Redesigning a minibinder against a plasmid stabilization protein

The target was a plasmid stabilization protein from Chloroflexota, possibly a single domain of it.

Target sequence: MAYRLEVSHAAHRQILRLPSQTQERVNRASARLADNPRPPGGKKLTAREGYRVRVGDYRILYKIDDGAKVVIIYRVMGRGDVYRA

Starting binder sequence: MSAAETIRAYIRYLRRRLRRILRAARGAASPKARALYIVTALIRVAEDVTYDVEDEIDDEKAAGGGEVPAYERFDRRLLRLIRRLRRLRRRIRR

Computed backbone of the complex, before any changes:
């Protein structure tokens, strides 16, 4: 049975600032996480609790609650800030 | 771009973010609030950098490159910094 998908307010705002094609890719990737929270491309984070998957130059950061059967998208971030500033 | 050049770019980014954090902290209501703001913001920035560095490690491994150790050493230093900052934040919050 698929997990329920939750998107935090912060992650939702971050998604809305992305180009529309990227928003679509992020939304599709998020839906796939609800179907399989631990895909081959998922990686457990070292510095904090949670996981990430890559979508182009962006990452979806998420948590898995197996007890509640919920995937929580809490952040979407790009790598470009390091190279743009 | 070499690992050394990329790591220097991350360090420049960290320094820029530190300067911004210190400027913003001038508006804090008390010395305790200022310290909490600085430490919390630094933890966030360092976590973001280690996230990027860990992706660099994954990319380097996939390419079969020899620069994985340089990135791993830098990441370990960032993780140690994060642990120290979290300990400091706990002490300040008391």
């Amino acid at each position: 049975m698929a997990y329920r998908l939750e998107v935090s307010h912060a992650a939702h705002r971050q998604i809305l600032r992305l180009p529309s094609q990227t928003q679509e890719r992020v939304n599709r990737a998020s839906a796939r996480l609800a179907d399989n929270p631990r895909p081959p491309g998922g990686k457990k984070l070292t510095a904090r609790e949670g996981y990430r998957v890559r979508v182009g130059d962006y990452r979806i950061l998420y948590k898995i609650d197996d007890g509640a059967k919920v995937v929580i998208i809490y952040r979407v971030m790009g790598r470009g800030d390091v190279y743009r500033a | 771009m070499s690992a050394a050049e990329t790591i220097r770019a991350y360090i420049r980014y960290l320094r820029r973010r530190l300067r911004r954090i210190l400027r913003a902290a001038r508006g804090a209501a008390s010395p305790k609030a200022r310290a909490l703001y600085i430490v919390t913001a630094l933890i966030r920035v360092a976590e973001d950098v280690t996230y990027d560095v860990e992706d660099e490690i994954d990319d380097e491994k996939a390419a079969g490159g020899g620069e994985v150790p340089a990135y791993e050493r830098f990441d370990r230093r960032l993780l140690r910094l994060i642990r120290r900052l979290r300990r400091l934040r706990r002490r300040i919050r008391r």

Nothing was measured in a lab: every structure and every outcome was a computer prediction.

The first variant changed the binder's isoleucine 38 to arginine and threonine 50 to histidine, which I read as a loss for predicted binding. In helix 2, Ile38 had made no lasting target contact, and Thr50 had only grazed the target's Ala47. The variant could not be placed reliably on the target, so its contacts offered no explanation.

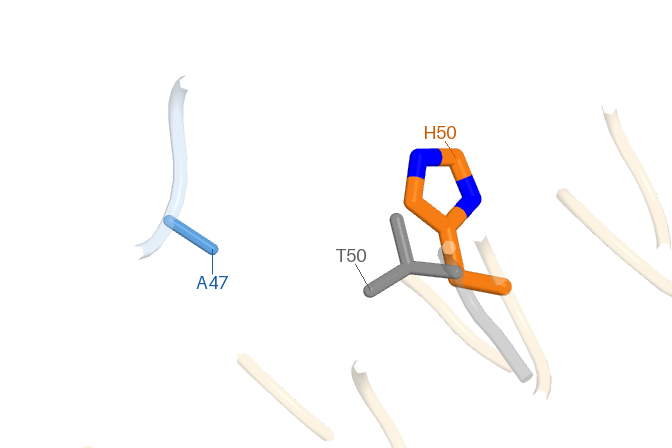
Threonine 50 to histidine near the target's Ala47, with the old side chain gray, the new one orange and target residues blue. Throughout, dashed lines are the polar contacts of just the one model drawn; the text follows the consensus of the predictions, so the two can differ.

In the modelled complex, the variant with arginine 16 to methionine and aspartate 59 to glutamate bound less favorably than the running best, still the starting design. Arg16 in helix 1 had brushed the target's Val82 and Ala85, while Asp59 in helix 2 had formed salt bridges with its Arg54 and Arg79. Glutamate keeps the charge but reaches farther, which may have spoiled that pairing, though no trustworthy pose emerged to show it.

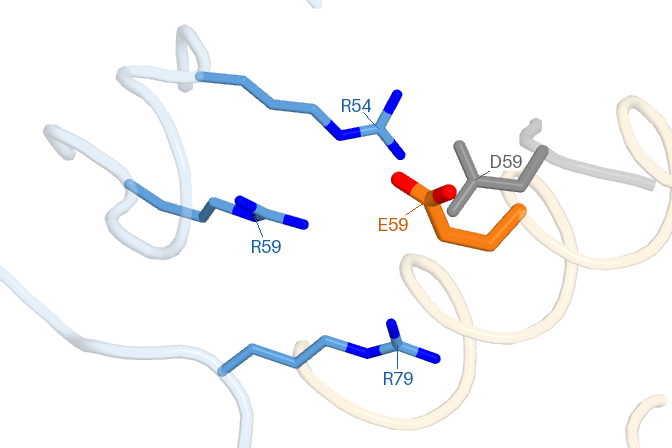
Aspartate 59 to glutamate, with the target's Arg54, Arg59 and Arg79.

As for tyrosine 13 to phenylalanine with glutamate 54 to glutamine, the prediction was looser binding. Tyr13 in helix 1 had rested against the target's Val82, and Glu54 in helix 2 had hydrogen-bonded to its Thr46. One replacement removed a hydroxyl and the other a charge. Either could have mattered, but the binder's placement became too uncertain to tell.

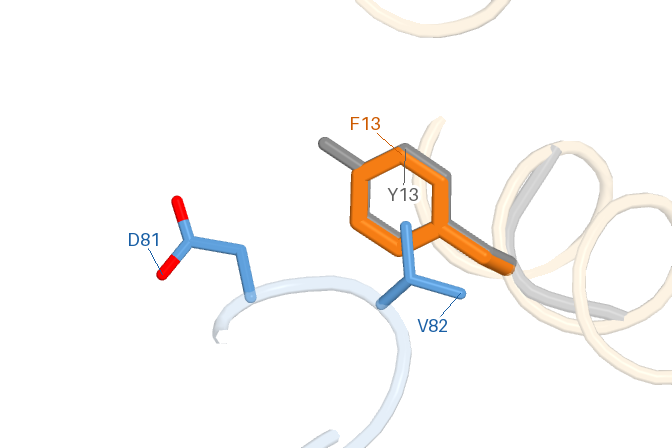
Tyrosine 13 to phenylalanine, overlaid on the earlier pose, with the target's Asp81 and Val82.

The check on threonine 6 to lysine with alanine 35 to leucine showed predicted affinity going up, and this variant became the running best. In helix 1, Lys6 packed against the target's Tyr83, which Thr6 had hardly reached. Leu35 in helix 2, like the alanine before it, had no stable target contact. Lysine's long carbon chain can lie along an aromatic ring, a plausible benefit, although the two replacements were not tested apart.

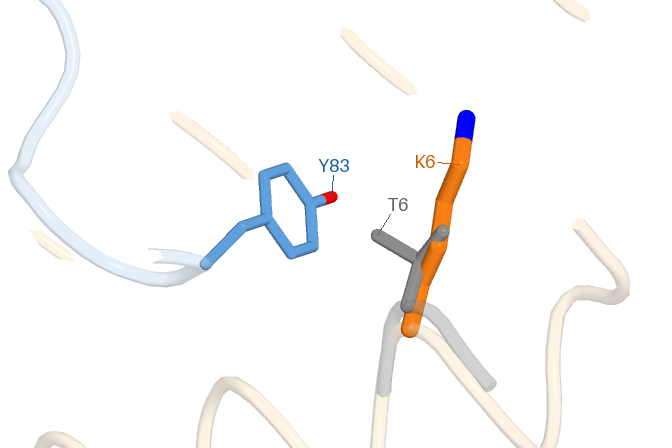
Threonine 6 to lysine, with the target's Tyr83.

Following lysine 6 to isoleucine and aspartate 58 to glutamate, the complex was predicted to be less stable. The shorter, branched Ile6 kept only a glancing contact with the target's Tyr83. Glu58 in helix 2 retained the aspartate's salt bridges to the target's Lys43 and Arg52 and added one to its Arg54. An extra salt bridge was thus no guarantee of a better design.

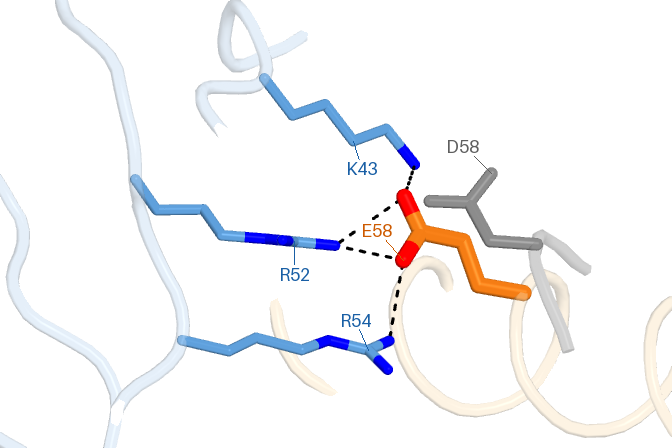
Aspartate 58 to glutamate, with the target's Lys43, Arg52 and Arg54.

The next variant combined lysine 6 to isoleucine, aspartate 48 to glycine and aspartate 58 to glutamate, and to my eye it was a loss for predicted binding. Ile6 lost hold of the target's Tyr83, and Glu58 paired with its Arg52 and Arg54 but no longer its Lys43. In helix 2, Gly48 gave up a salt bridge to the target's Arg75 and most of the packing against its Met77. Since the other two replacements had already fared worse together, glycine's own effect remained unclear.

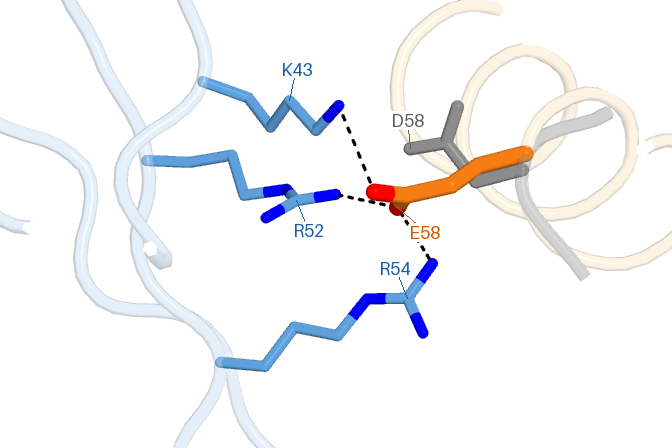
Aspartate 58 to glutamate in this variant, beside the target's Lys43, Arg52 and Arg54.

Modelled with the target, the variant carrying glutamate 47 to glutamine and tyrosine 51 to glycine bound more favorably, and both helix 2 replacements were kept. Glu47 had formed a salt bridge with the target's Arg48. Gln47 instead hydrogen-bonded to that arginine and to the backbone of the target's Ala47, and packed against both. Gly51 surrendered tyrosine's packing against the target's Leu45, Arg48, Leu61 and Met77, while the binder's Asp48 gained a salt bridge to that same Arg48. An amide can both donate and accept hydrogen bonds, and removing a bulky ring may have let the helix settle better, but neither effect was isolated.

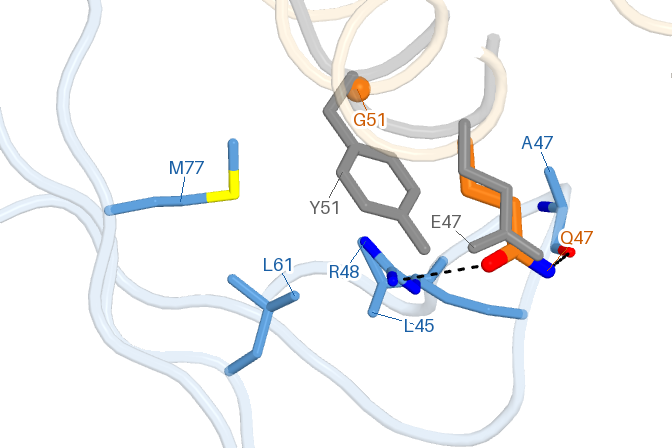
Tyrosine 51 to glycine and glutamate 47 to glutamine, with the target's Leu45, Ala47, Arg48, Leu61 and Met77.

With glutamate 56 to alanine and aspartate 58 to tryptophan, the binder was expected to hold the target far more loosely. In helix 2, Ala56 lost the salt bridge to the target's Arg79. Trp58 lay against the target's Gly41, Lys43 and Arg52, where aspartate had paired with the latter two by charge. Added bulk apparently could not make up for two acids on this positive surface.

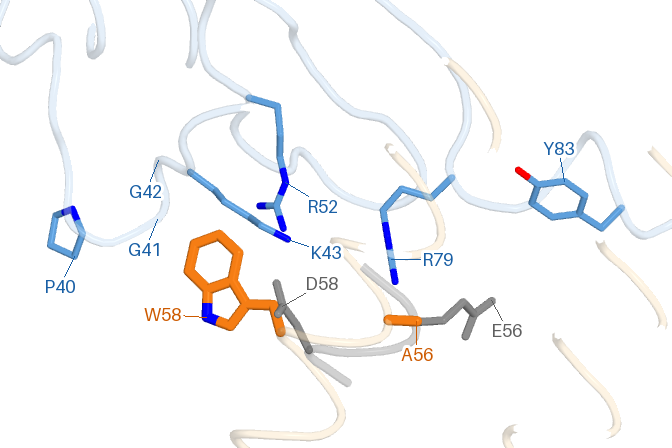
Aspartate 58 to tryptophan and glutamate 56 to alanine, with target residues including Gly41, Lys43, Arg52 and Arg79.

For aspartate 59 to leucine with isoleucine 82 to methionine, computed affinity went sharply down. Leucine could not supply Asp59's salt bridges to the target's Arg54 and Arg79, whereas Ile82 in helix 3 had merely skimmed the target's Ala47. The missing charge seemed the likelier cause, though there was no dependable pose to inspect.

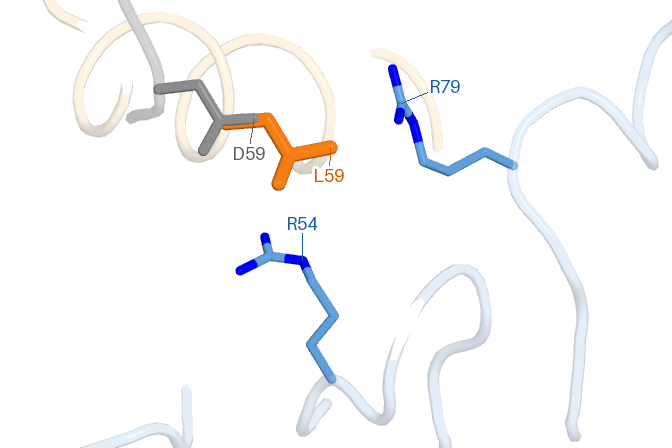
Aspartate 59 to leucine, with the target's Arg54 and Arg79.

After tyrosine 10 to valine and arginine 44 to glutamate, the modelled complex was about equally stable, and the running best stayed unchanged. Val10 in helix 1 preserved the packing against the target's Val82 and also met its Tyr83. In helix 2, Arg44 had sat near the target's like-charged Arg75, whereas Glu44 lightly touched its Arg48. Relieving that repulsion looked helpful, yet the pair brought no clear benefit.

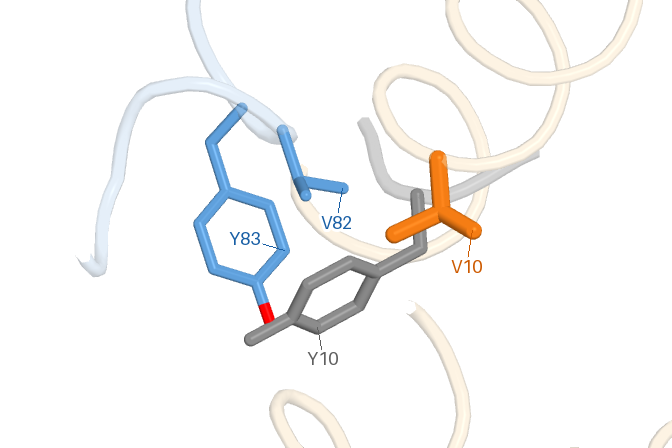
Tyrosine 10 to valine, with the target's Val82 and Tyr83.

As I saw it, alanine 41 to arginine with arginine 44 to glutamate was a gain for predicted binding, and both were carried forward. Glu44 again removed the positive charge near the target's Arg75, while position 41 in helix 2 had no persistent target contact before or after. The binder's Glu54 gained packing against the target's Thr46, but the binder's Asp58 lost its bridge to the target's Arg52. Reduced repulsion may have contributed, though the contacts did not explain why this pairing outdid the previous one.

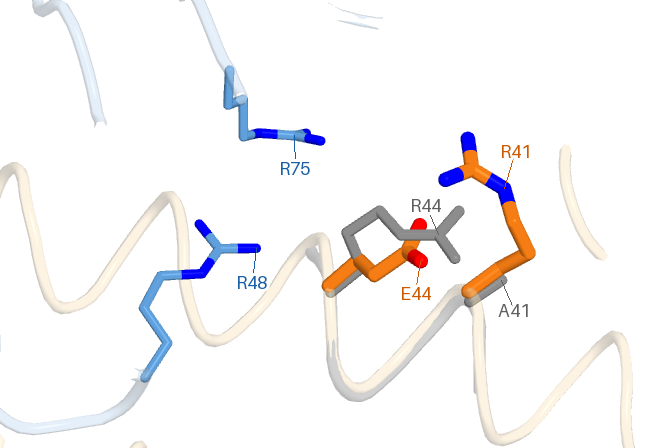
Arginine 44 to glutamate and alanine 41 to arginine, with the target's Arg48 and Arg75.

In the computed complex, the variant with lysine 6 to phenylalanine and glutamate 54 to tyrosine bound far less favorably than the running best. Lys6 had lain against the target's Tyr83, and Glu54 had made a backbone hydrogen bond with its Lys43 and another hydrogen bond with its Thr46. Rigid rings may have fitted poorly where flexible, charged side chains had been, but no reliable arrangement was found to confirm this.

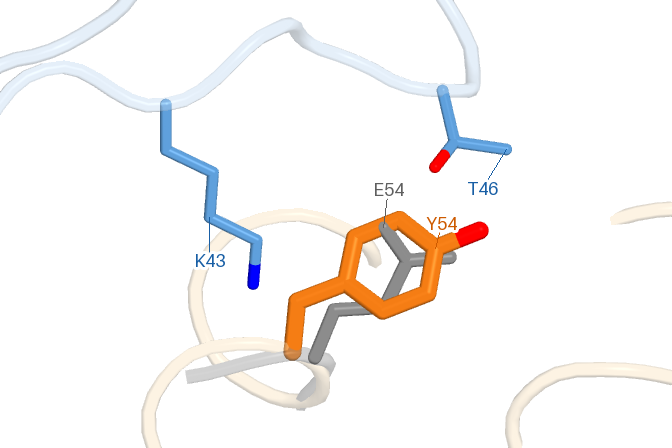
Glutamate 54 to tyrosine, overlaid on the earlier pose, with the target's Lys43 and Thr46.

Regarding glutamine 47 to methionine, glutamate 54 to tyrosine and aspartate 58 to threonine, the prediction was much looser binding. The variant removed the amide that had bonded to the target's Ala47 and Arg48, along with the acids facing its Thr46 and Lys43. Losing so many polar partners was a plausible cause, but the pose was uncertain and the blame could not be divided.

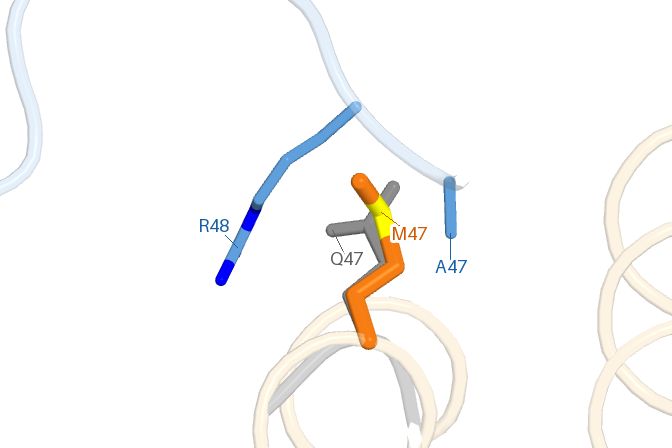
Glutamine 47 to methionine, overlaid on the earlier pose, with the target's Ala47 and Arg48.

The check on aspartate 55 to methionine with isoleucine 82 to arginine showed predicted affinity falling steeply. Asp55 in helix 2 had formed salt bridges with the target's Lys43, Arg52, Arg54 and Arg59. Met55 packed against the target's Arg54, Arg59 and Arg79 but could not balance their charge. The binder's Arg82 made fuller contact with the target's Ala47, while its helix 3 neighbor Arg86 lost a hydrogen bond to that residue's backbone. Taking an acid out of the basic cluster probably cost the most.

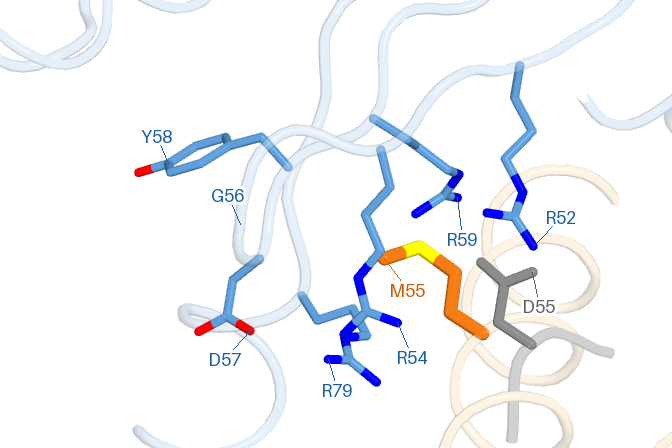
Aspartate 55 to methionine, with target residues including Arg52, Arg54, Arg59 and Arg79.

Following serine 30 to isoleucine, threonine 50 to histidine and glutamate 54 to aspartate, the complex was predicted to be more stable, and all three entered the running best. Position 30, in a loop, still made no lasting target contact. His50 packed against the target's Ala47, which threonine had only grazed, and the shorter Asp54 gave up the hydrogen bonds to the target's Lys43 and Thr46. In helix 1, Ile7 and Tyr10 gained packing against the target's Tyr83 as the binder's Met1 and Tyr13 lost contacts. The new packing may have outweighed those losses. His50 had also appeared in the first variant, a reminder that a losing pair need not rule out each member.

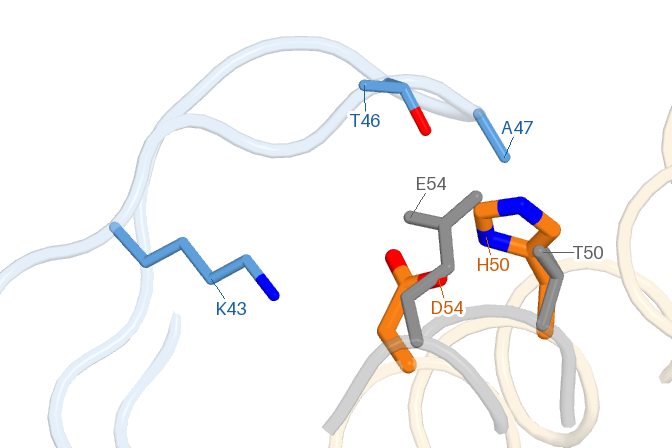
Glutamate 54 to aspartate and threonine 50 to histidine, with the target's Lys43, Thr46 and Ala47.

I read glycine 51 to lysine with aspartate 52 to leucine as a large loss for predicted binding. Lys51 reached the target's Leu61 and Met77 but put a positive charge beside its Arg59. Asp52 in helix 2 had formed a salt bridge with that arginine and hydrogen bonds with the target's Tyr83 and Gly80 backbone, all of which Leu52 lost. Together, the replacements probably turned local attraction into repulsion.

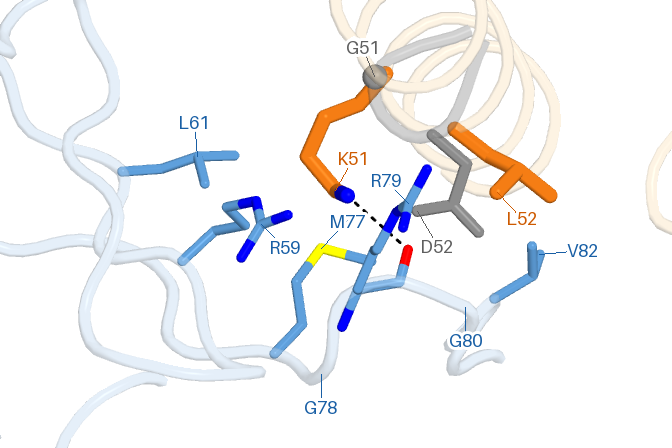
Aspartate 52 to leucine and glycine 51 to lysine, with target residues including Arg59, Leu61, Met77 and Gly80.

When modelled, the variant with valine 49 to leucine and glutamate 67 to aspartate bound far less favorably than the running best. Val49 in helix 2 had nestled against the target's Val82 and Tyr83, but Leu49 only brushed the former, and the binder's Ile7 and Asp48 also lost packing on that patch. Position 67 in helix 3 had no stable target contact in either form, suggesting that leucine's size or shape disturbed a close fit.

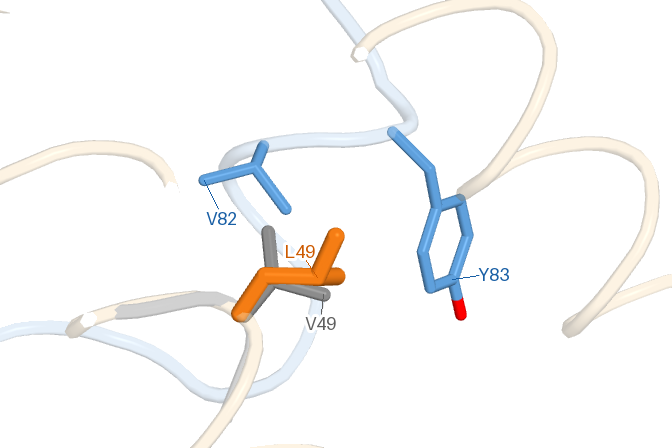
Valine 49 to leucine, with the target's Val82 and Tyr83.

The overall best was the variant that added Ile30, His50 and Asp54 to the previously retained Lys6, Leu35, Gln47, Gly51, Arg41 and Glu44. It was predicted to bind far better than the starting design, with a confidently modelled interface.

Final binder sequence: MSAAEKIRAYIRYLRRRLRRILRAARGAAIPKARLLYIVTRLIEVAQDVHGDVDDEIDDEKAAGGGEVPAYERFDRRLLRLIRRLRRLRRRIRR

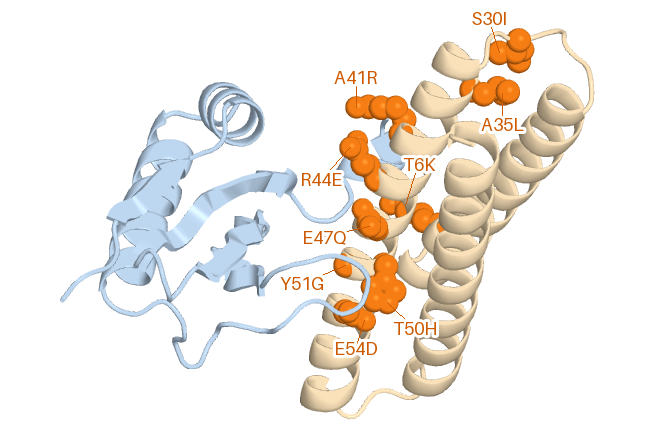
The whole final complex, with the target pale blue, the binder pale orange and side chains that differ from the start as orange spheres.

Above all, the predictions favored an acidic face on binder helix 2, with Asp48, Asp52, Asp55, Glu56, Asp58 and Asp59 meeting the target's Lys43, Arg48, Arg52, Arg54, Arg59, Arg75 and Arg79. They also favored close packing of the binder's Lys6, Ile7, Tyr10 and compact Val49 around the target's Val82 and Tyr83. Around the target's Ala47, the preferred binder offered hydrogen bonds from Gln47 and Arg86 and packing from His50 and Leu79. It also carried glycine at position 51 and acids at 44 and 54.

The predictions disfavored variants that replaced the salt-bridging acids with uncharged residues, lengthened the binder's Asp58 or Asp59, enlarged its Val49, or placed lysine at 51, tyrosine or glutamine at 54, or isoleucine or phenylalanine at 6. Because every variant combined replacements, each preference for a single position remained an inference.